# Fitting a minibinder to a bacterial HEPN domain-containing protein

A phenylalanine, one of an adjacent pair on a helix, stands out among the polar and charged residues of this site on a bacterial HEPN domain-containing protein. Facing it is an 88-residue minibinder. None of these binders has been made or tested, so all structures and outcomes are predictions.

Target sequence: MKSHIEYWKKSAQKNWKTSLDLFKTKHYDACLFFCHLTIEKLLKGLVVQETKTPAPHTHDLIKLAHLARIDLSSEQAEQFNEISTFNIVGRYQDEKNAFHKKITKPYCEKWLKTSEKLYLWLKKEYQNQ

Starting binder: QEKIEIDSPEDLMSSMLEVGMMMYVELKRKKGMSDKEIAKLYLEEINKKFSKKNVELFISLLKNDENYREIFESILGKEFLEFLLESQ

Folding the sequences together gives this model.
């Protein structure tokens, strides 16, 4: 199981670097998608650490946090809910104008910064379990 | 090595999009590969990693579900998706 934990952590780090590259190349929707993947993979590593079993293939950040026994603040839960909209599977109902209209450079930059704070916080959570 | 089997259509489509985005960044941005070539390599990669049942469901959803098709087009590009589906 330790190799699975390191796999998830390294995969998240790679995805985080990819999100930064995508922001620089102005691929804002893809940048945000990789922000979601980064958080998801860190949570999956924490699930493996907590349960001693392989992580599920789910994309649901709140479910993963629950399985990892991580308490979310009200602010963190709201942030997870917004980041969940960056994954096509979690927010597929009506993605027409609303999805494309909210994806601007300022919006992407705000959520890239928020995702960075969450990324660093979740890395610290590996030591608290 | 065992192939991945995902039961949830939503989780399957998310995993397939992840593979596509990782390949697109590596092959198009870094190496300048065409969308047609990337689509071919993408099909080879998902057939290698995922069960036959999962790959068939993925293609079926892209062909038959406008919402999934629009999401893949918006993120990976229309030309990539056209070449992907023409190969099937």
């Amino acid at each position: 199981m330790k190799s699975h934990i390191e796999y998830w952590k390294k995969s998240a780090q790679k995805n985080w670097k990819t999100s930064l590259d995508l922001f620089k190349t102005k691929h804002y929707d893809a940048c945000l998608f990789f922000c979601h993947l980064t958080i998801e993979k860190l949570l999956k590593g924490l699930v493996v650490q907590e349960t001693k079993t392989p992580a599920p293939h789910t994309h649901d950040l709140i479910k993963l946090a629950h399985l990892a026994r991580i308490d979310l603040s009200s602010e963190q839960a709201e942030q997870f809910n917004e980041i969940s909209t960056f994954n096509i599977v979690g927010r597929y109902q009506d993605e027409k104008n609303a999805f494309h209209k909210k994806i601007t450079k300022p919006y992407c930059e705000k959520w890239l910064k928020t995702s960075e704070k969450l990324y660093l916080w979740l890395k610290k959570e590996y030591q608290n379990q | 090595q065992e192939k991945i089997e995902i039961d949830s259509p939503e989780d399957l489509m998310s995993s397939m999009l992840e593979v596509g985005m990782m390949m697109y960044v590596e092959l198009k941005r870094k190496k300048g590969m065409s969308d047609k070539e990337i689509a071919k390599l993408y099909l080879e990669e998902i057939n290698k990693k995922f069960s036959k049942k999962n790959v068939e469901l993925f293609i079926s959803l892209l062909k038959n579900d406008e919402n999934y098709r629009e999401i893949f087009e918006s993120i990976l590009g229309k030309e990539f998706l056209e070449f992907l589906l023409e190969s099937q």

Each candidate is compared with the parent sequence, the best design up to that point. Replacements are always in the binder.

## Candidate 1

Binder Asp11 hydrogen-bonds to target His59, and binder Glu18 forms a salt bridge with target Lys41. Do serine in place of Asp11 and glutamine in place of Glu18 raise, lower or preserve predicted binding?

They lower it, and no reliable bound arrangement emerges. Removing these two acids from the first helix probably weakens its polar anchoring, though their effects cannot be separated.

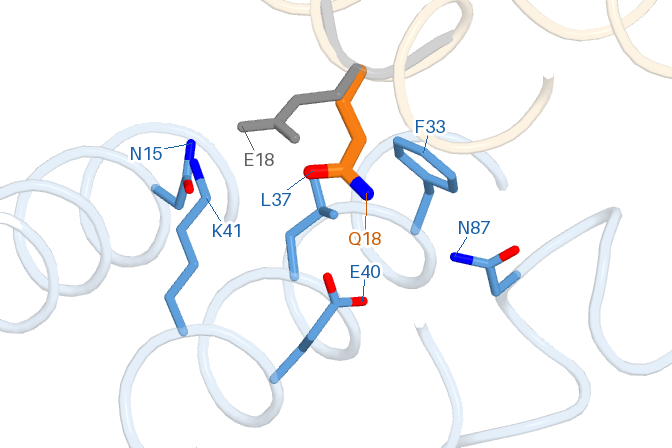
Glutamine (orange) in place of Glu18 (gray) is overlaid on the parent pose, with target residues including Leu37 and Lys41 in blue. Only one of the repeated predictions is pictured each time, with dashes for its possible hydrogen bonds; some don't hold up in repeat predictions, and the text doesn't count them.

## Candidate 2

Binder Ile4, in a loop, grazes target His57, while Met13, on the binder's first helix, grazes target Val89. Do serine in place of Ile4 and lysine in place of Met13 improve binding?

No, predicted binding is worse, and the binder's placement becomes uncertain. Such faint contacts explain little, although these hydrophobic residues may support the binder's own fold.

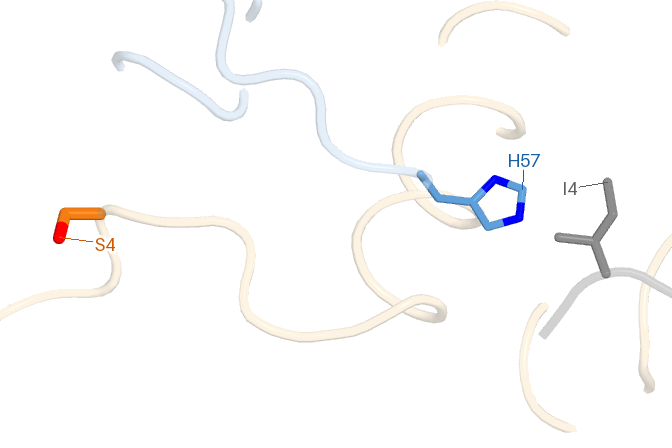
Serine in place of Ile4 is overlaid on the parent pose beside target His57.

## Candidate 3

Binder Glu18 meets target Leu37 and Lys41, and Ile71, on the binder's fourth helix, rests against target Ile88. With alanine in place of each, is binding tighter or looser?

Looser, by prediction, with no dependable pose. Alanine is probably too short to supply either the charge pair or the hydrophobic contact, and either loss could be responsible.

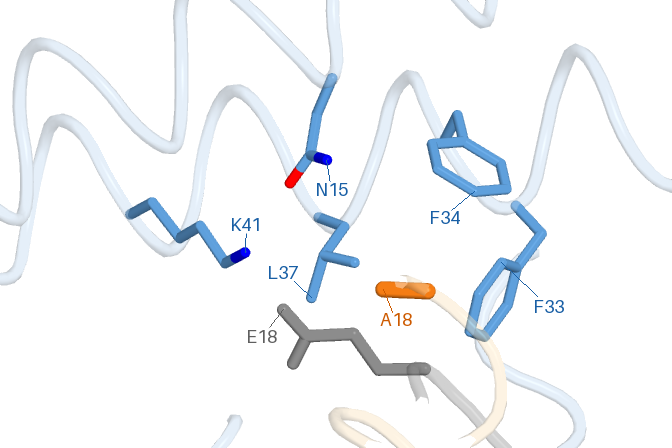
Alanine in place of Glu18 appears with target Asn15, Phe34, Leu37 and Lys41.

## Candidate 4

On the binder's first helix, Leu17 touches target Phe33 and Arg29 touches target Thr25. What do histidine in place of Leu17 and lysine in place of Arg29 do to predicted binding?

They roughly preserve it, and the parent sequence stays. Neither new residue keeps a steady contact, the binder shifts, and its Asp11 loses a hydrogen bond to target His59. The contacts do not explain why this costs so little.

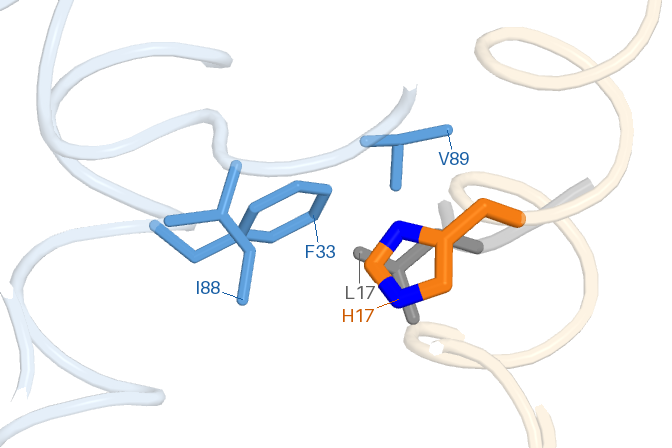
Histidine in place of Leu17 appears with target Phe33, Ile88 and Val89.

## Candidate 5

Ile75, on the binder's fourth helix, only brushes target Ile88. Does phenylalanine in place of Ile75 make the binder bind better?

Yes, predicted binding goes up, and the replacement joins the parent sequence. The ring lies against target Asp29, Ala30, Phe33 and Ile88, apparently filling a largely hydrophobic patch that isoleucine hardly reaches.

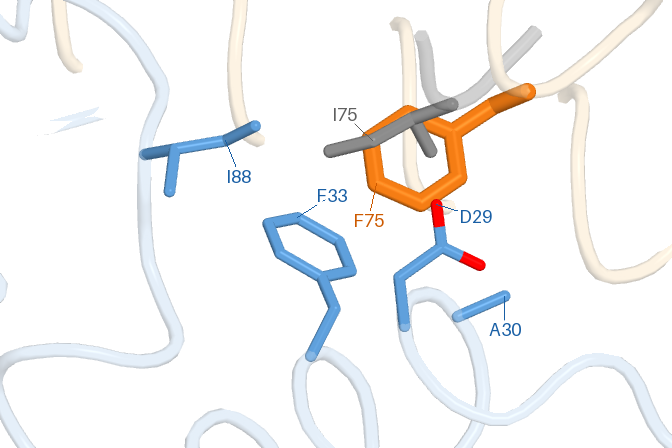
Phenylalanine in place of Ile75 appears with target Asp29, Ala30, Phe33 and Ile88.

## Candidate 6

Glu10, on the binder's first helix, skims target loop residues Val89 and Gly90. Does histidine in place of Glu10 give a tighter or looser hold?

Neither, as predicted binding is about equal, and the replacement is not kept. Histidine touches target Val89 and hydrogen-bonds to its backbone, and binder Ser14 gains a hydrogen bond to target Asn87. These bonds may merely repay the cost of displacing water.

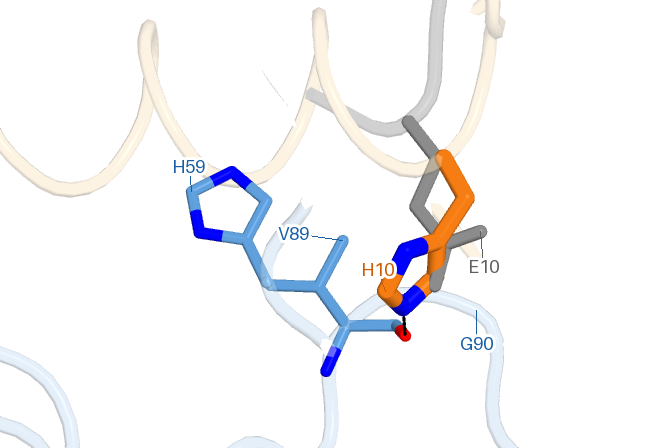
Histidine in place of Glu10 appears with target His59, Val89 and Gly90.

## Candidate 7

Binder loop residue Asp7 has no steady target contact, while Met22, on the binder's first helix, touches target Lys14, Thr18 and Phe34. Does glutamate in place of both Asp7 and Met22 raise, lower or preserve predicted binding?

It raises it greatly, and both replacements are carried forward. Binder Glu22 keeps methionine's neighbors, adding a salt bridge to target Lys14 and a hydrogen bond to target Asn15. Binder Glu7 still has no steady contact, so position 22 is the likelier source, though this pair alone cannot establish that.

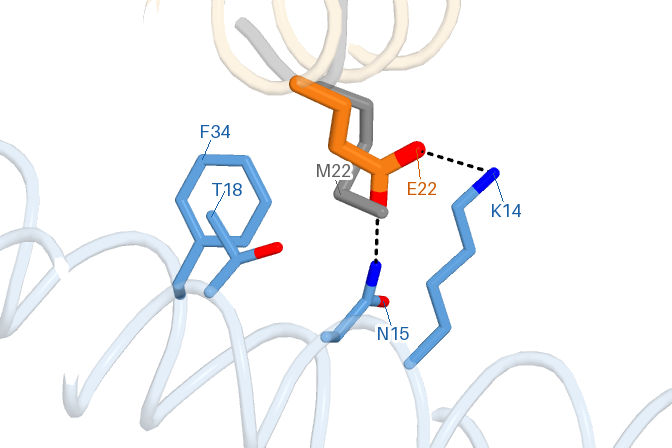
Glutamate in place of Met22 appears with target Lys14, Asn15, Thr18 and Phe34.

## Candidate 8

Binder Glu10 now touches target Gly90, and Tyr68, on the binder's fourth helix, leans on target Val89. Do phenylalanine in place of Glu10 and glutamine in place of Tyr68 help?

No, predicted binding is far worse. Phenylalanine covers target Val89 and Gly90, but glutamine scarcely reaches them, and binder Glu18 loses contact with target Asn15 and Phe34. Either the missing tyrosine ring or the new bulk could be unsettling the interface.

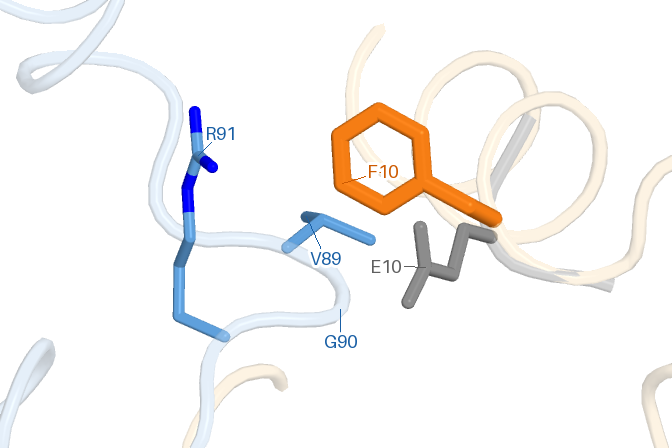
Phenylalanine in place of Glu10 appears with target Val89, Gly90 and Arg91, the parent binder overlaid on the new pose.

## Candidate 9

Val25, on the binder's first helix, touches target Asp21 and Leu22, and binder Phe75 occupies the patch around target Phe33. With alanine in place of Val25 and isoleucine in place of Phe75, is the hold tighter or looser?

Much looser, the prediction says, and no trustworthy pose remains. Both replacements shrink hydrophobic side chains. Undoing the gain of candidate 5 probably contributes, while alanine's share is unknown.

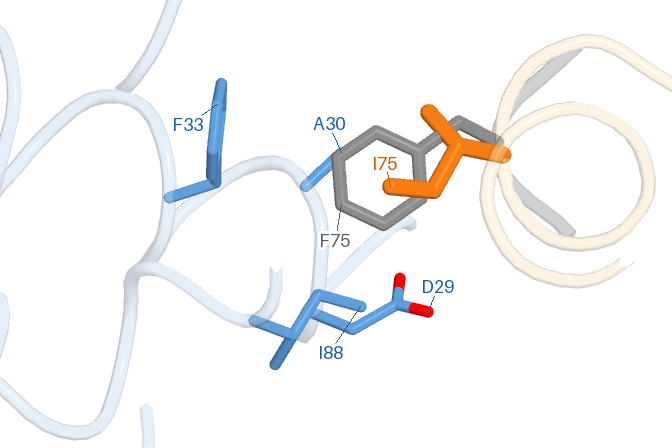
Isoleucine in place of Phe75 appears with target Asp29, Ala30, Phe33 and Ile88.

## Candidate 10

Binder Glu10 contacts target Gly90, and Asn67, on the binder's fourth helix, hydrogen-bonds to target Lys96. How do leucine in place of Glu10 and aspartate in place of Asn67 affect predicted binding?

They lower it sharply. Leucine touches target Val89, which binder Ser14 and Tyr68 no longer reach, so it may be displacing them. Aspartate makes no steady contact despite a charge that could suit target Lys96. Neither replacement can be blamed alone.

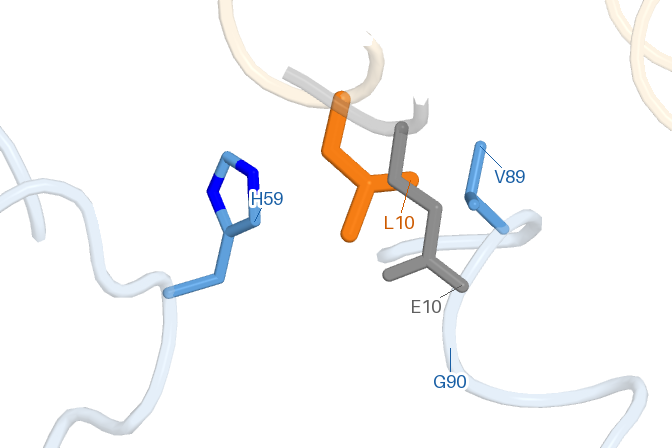
Leucine in place of Glu10 appears with target His59, Val89 and Gly90.

## Candidate 11

Glu70, on the binder's fourth helix, forms a salt bridge with target Lys96. Does isoleucine in place of Glu70 improve binding?

No, it is predicted to bind worse. Isoleucine only grazes target Gln93 and Lys96, binder Asn67 loses its hydrogen bond to that lysine, and binder Arg29 leaves target Thr25. The lysine seems to prefer polar partners.

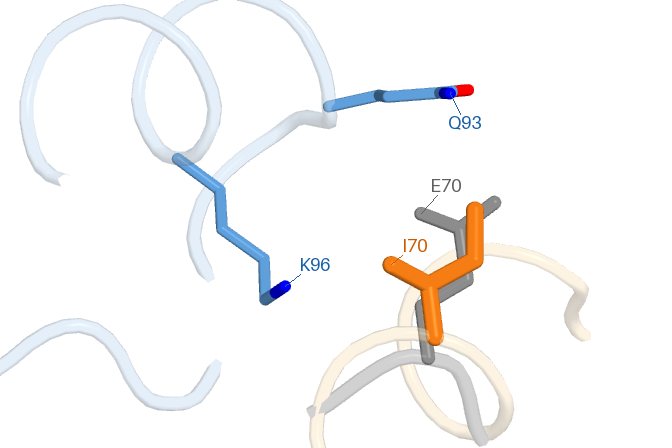
Isoleucine in place of Glu70 appears with target Gln93 and Lys96.

## Candidate 12

Binder Leu17 sits against target Phe33. Would methionine in place of Leu17 bind more tightly or more loosely than the parent sequence?

Far more loosely, as modelled. Methionine still meets target Phe33, but binder Ser14 loses target Val89. That hardly explains so large a drop, and since histidine is tolerated here in candidate 4, leucine cannot be called essential.

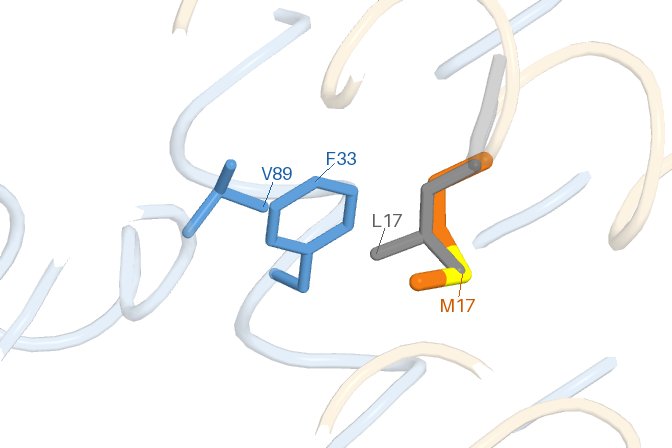
Methionine in place of Leu17 appears with target Phe33 and Val89.

## Candidate 13

Binder Glu22 bonds with target Lys14 and Asn15 and touches target Thr18 and Phe34. Does tyrosine in place of Glu22 raise, lower or preserve predicted binding?

It lowers it greatly. Tyrosine touches only target Lys14, and binder Glu26 comes near the like-charged target Asp21. A bulky, neutral ring apparently cannot reproduce glutamate's polar links, which supports a role for Glu22 in candidate 7.

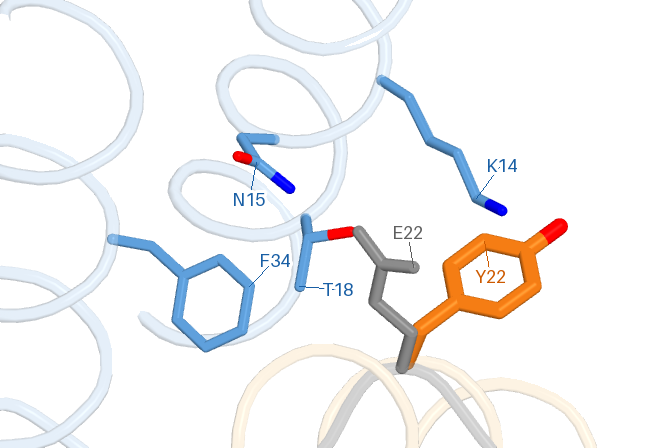
Tyrosine in place of Glu22 appears with target Lys14, Asn15, Thr18 and Phe34.

## Candidate 14

Binder Met13 brushes target Val89, and binder Ser14 sits directly against it. Do glutamate in place of Met13 and leucine in place of Ser14 strengthen binding?

No, predicted binding falls steeply. The binder adopts a different pose in which neither residue steadily touches the target. Leucine may be too large for serine's space, though the new charge could also matter.

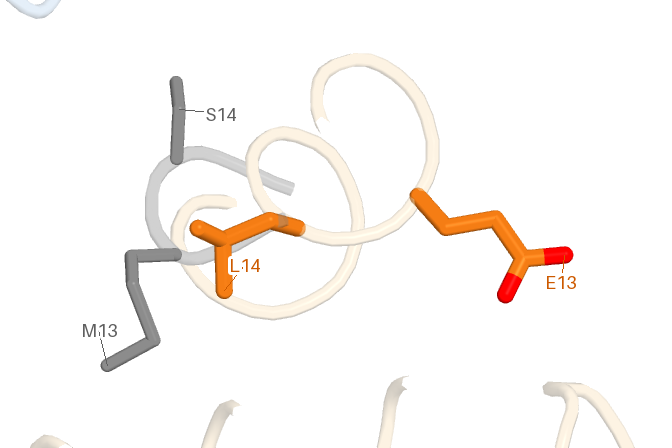
Leucine in place of Ser14 and glutamate in place of Met13 appear with the parent binder overlaid on the new pose and no target residue close enough to draw.

## Candidate 15

Binder Glu22 pairs with target Lys14, and binder Ile71 touches target Ile88, Val89 and Lys96. With lysine in place of Glu22 and leucine in place of Ile71, is binding tighter or looser?

It is expected to be far looser. The pose shifts, with the new lysine hydrogen-bonding to target Thr18 and leucine meeting target Phe33, Ile88 and Val89. Repulsion from target Lys14 is a plausible cause, but leucine's part is not isolated.

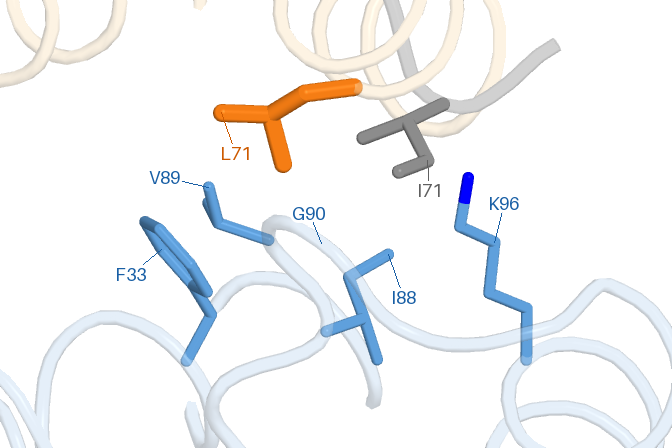
Leucine in place of Ile71 appears with target Phe33, Ile88, Val89 and Lys96.

## Candidate 16

Binder Arg29 touches target Thr25, and binder Asn67 hydrogen-bonds to target Lys96. Do isoleucine in place of Arg29 and serine in place of Asn67 raise, lower or preserve predicted binding?

They raise it, and both enter the parent sequence. Each keeps its predecessor's contact, perhaps with less flexibility to give up on binding. The contacts alone do not explain the gain, since binder Glu70 loses its salt bridge and binder Glu26 approaches target Asp21.

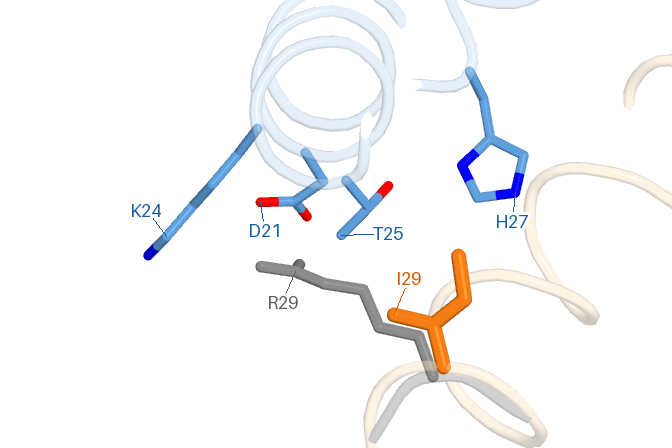
Isoleucine in place of Arg29 appears with target Asp21, Lys24, Thr25 and His27.

## Candidate 17

Neither Ser15, on the binder's first helix, nor Asp65, in a binder loop, steadily touches the target. Do valine in place of Ser15 and asparagine in place of Asp65 improve binding?

No, predicted binding stays about the same, and neither is kept. Both still lack steady contacts, which probably explains the result. Binder Glu22 meanwhile trades its salt bridge with target Lys14 for a hydrogen bond to target Thr18.

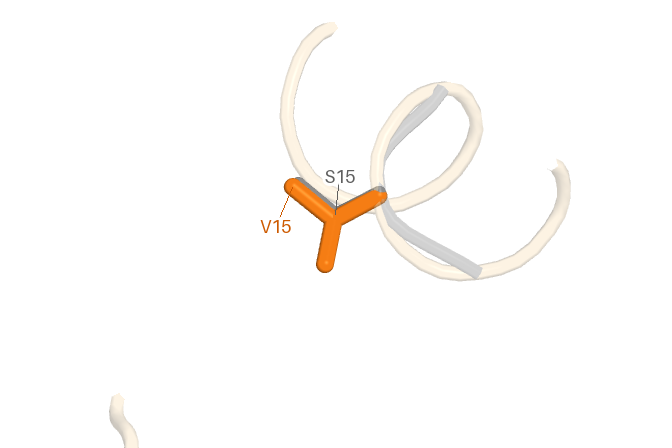
Valine in place of Ser15 appears with no target residue close enough to draw.

## What does this target want from a binder?

The best design is candidate 16, which carries the replacements Glu7, Glu22, Ile29, Ser67 and Phe75. It is predicted to bind far better than the starting binder, with a confidently modelled interface.

Final binder: QEKIEIESPEDLMSSMLEVGMEMYVELKIKKGMSDKEIAKLYLEEINKKFSKKNVELFISLLKNDESYREIFESFLGKEFLEFLLESQ

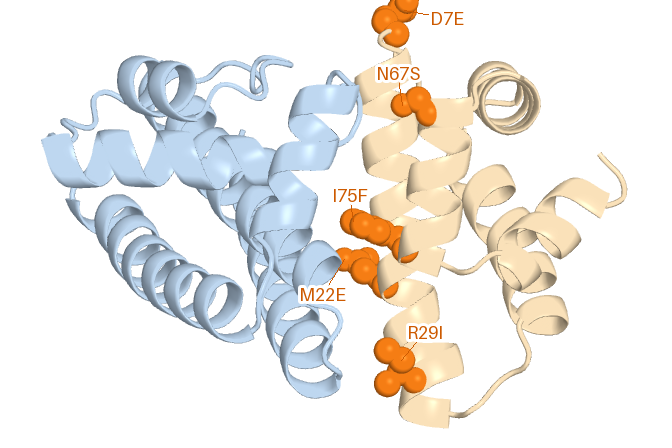
The final complex shows the target in pale blue and the binder in pale orange, with side chains that differ from the start as orange spheres.

The predictions favor two binder helices covering a hydrophobic center. An aromatic ring at binder position 75 suits the patch around target Phe33 and Ile88. Binder Leu17, Met21, Val25, Tyr68 and Ile71 extend that cover across target Leu22, Phe33, Phe34, Ile88 and Val89.

Around this center, they favor matched polar groups: glutamate at binder position 22 for target Lys14 and Asn15, binder Glu18 for target Lys41, and binder Asp11 for target His59. Polar residues at binder positions 67 and 70 suit target Lys96, with serine at 67 favored together with isoleucine at 29.

The predictions argue against tyrosine at binder position 22, methionine at 17 and isoleucine at 70. With less certainty, because these changes come in pairs, they also discourage a positive charge at 22, bulk at 14, removing the acids at 11 and 18, and trimming the hydrophobic side chains at 25, 68 and 71.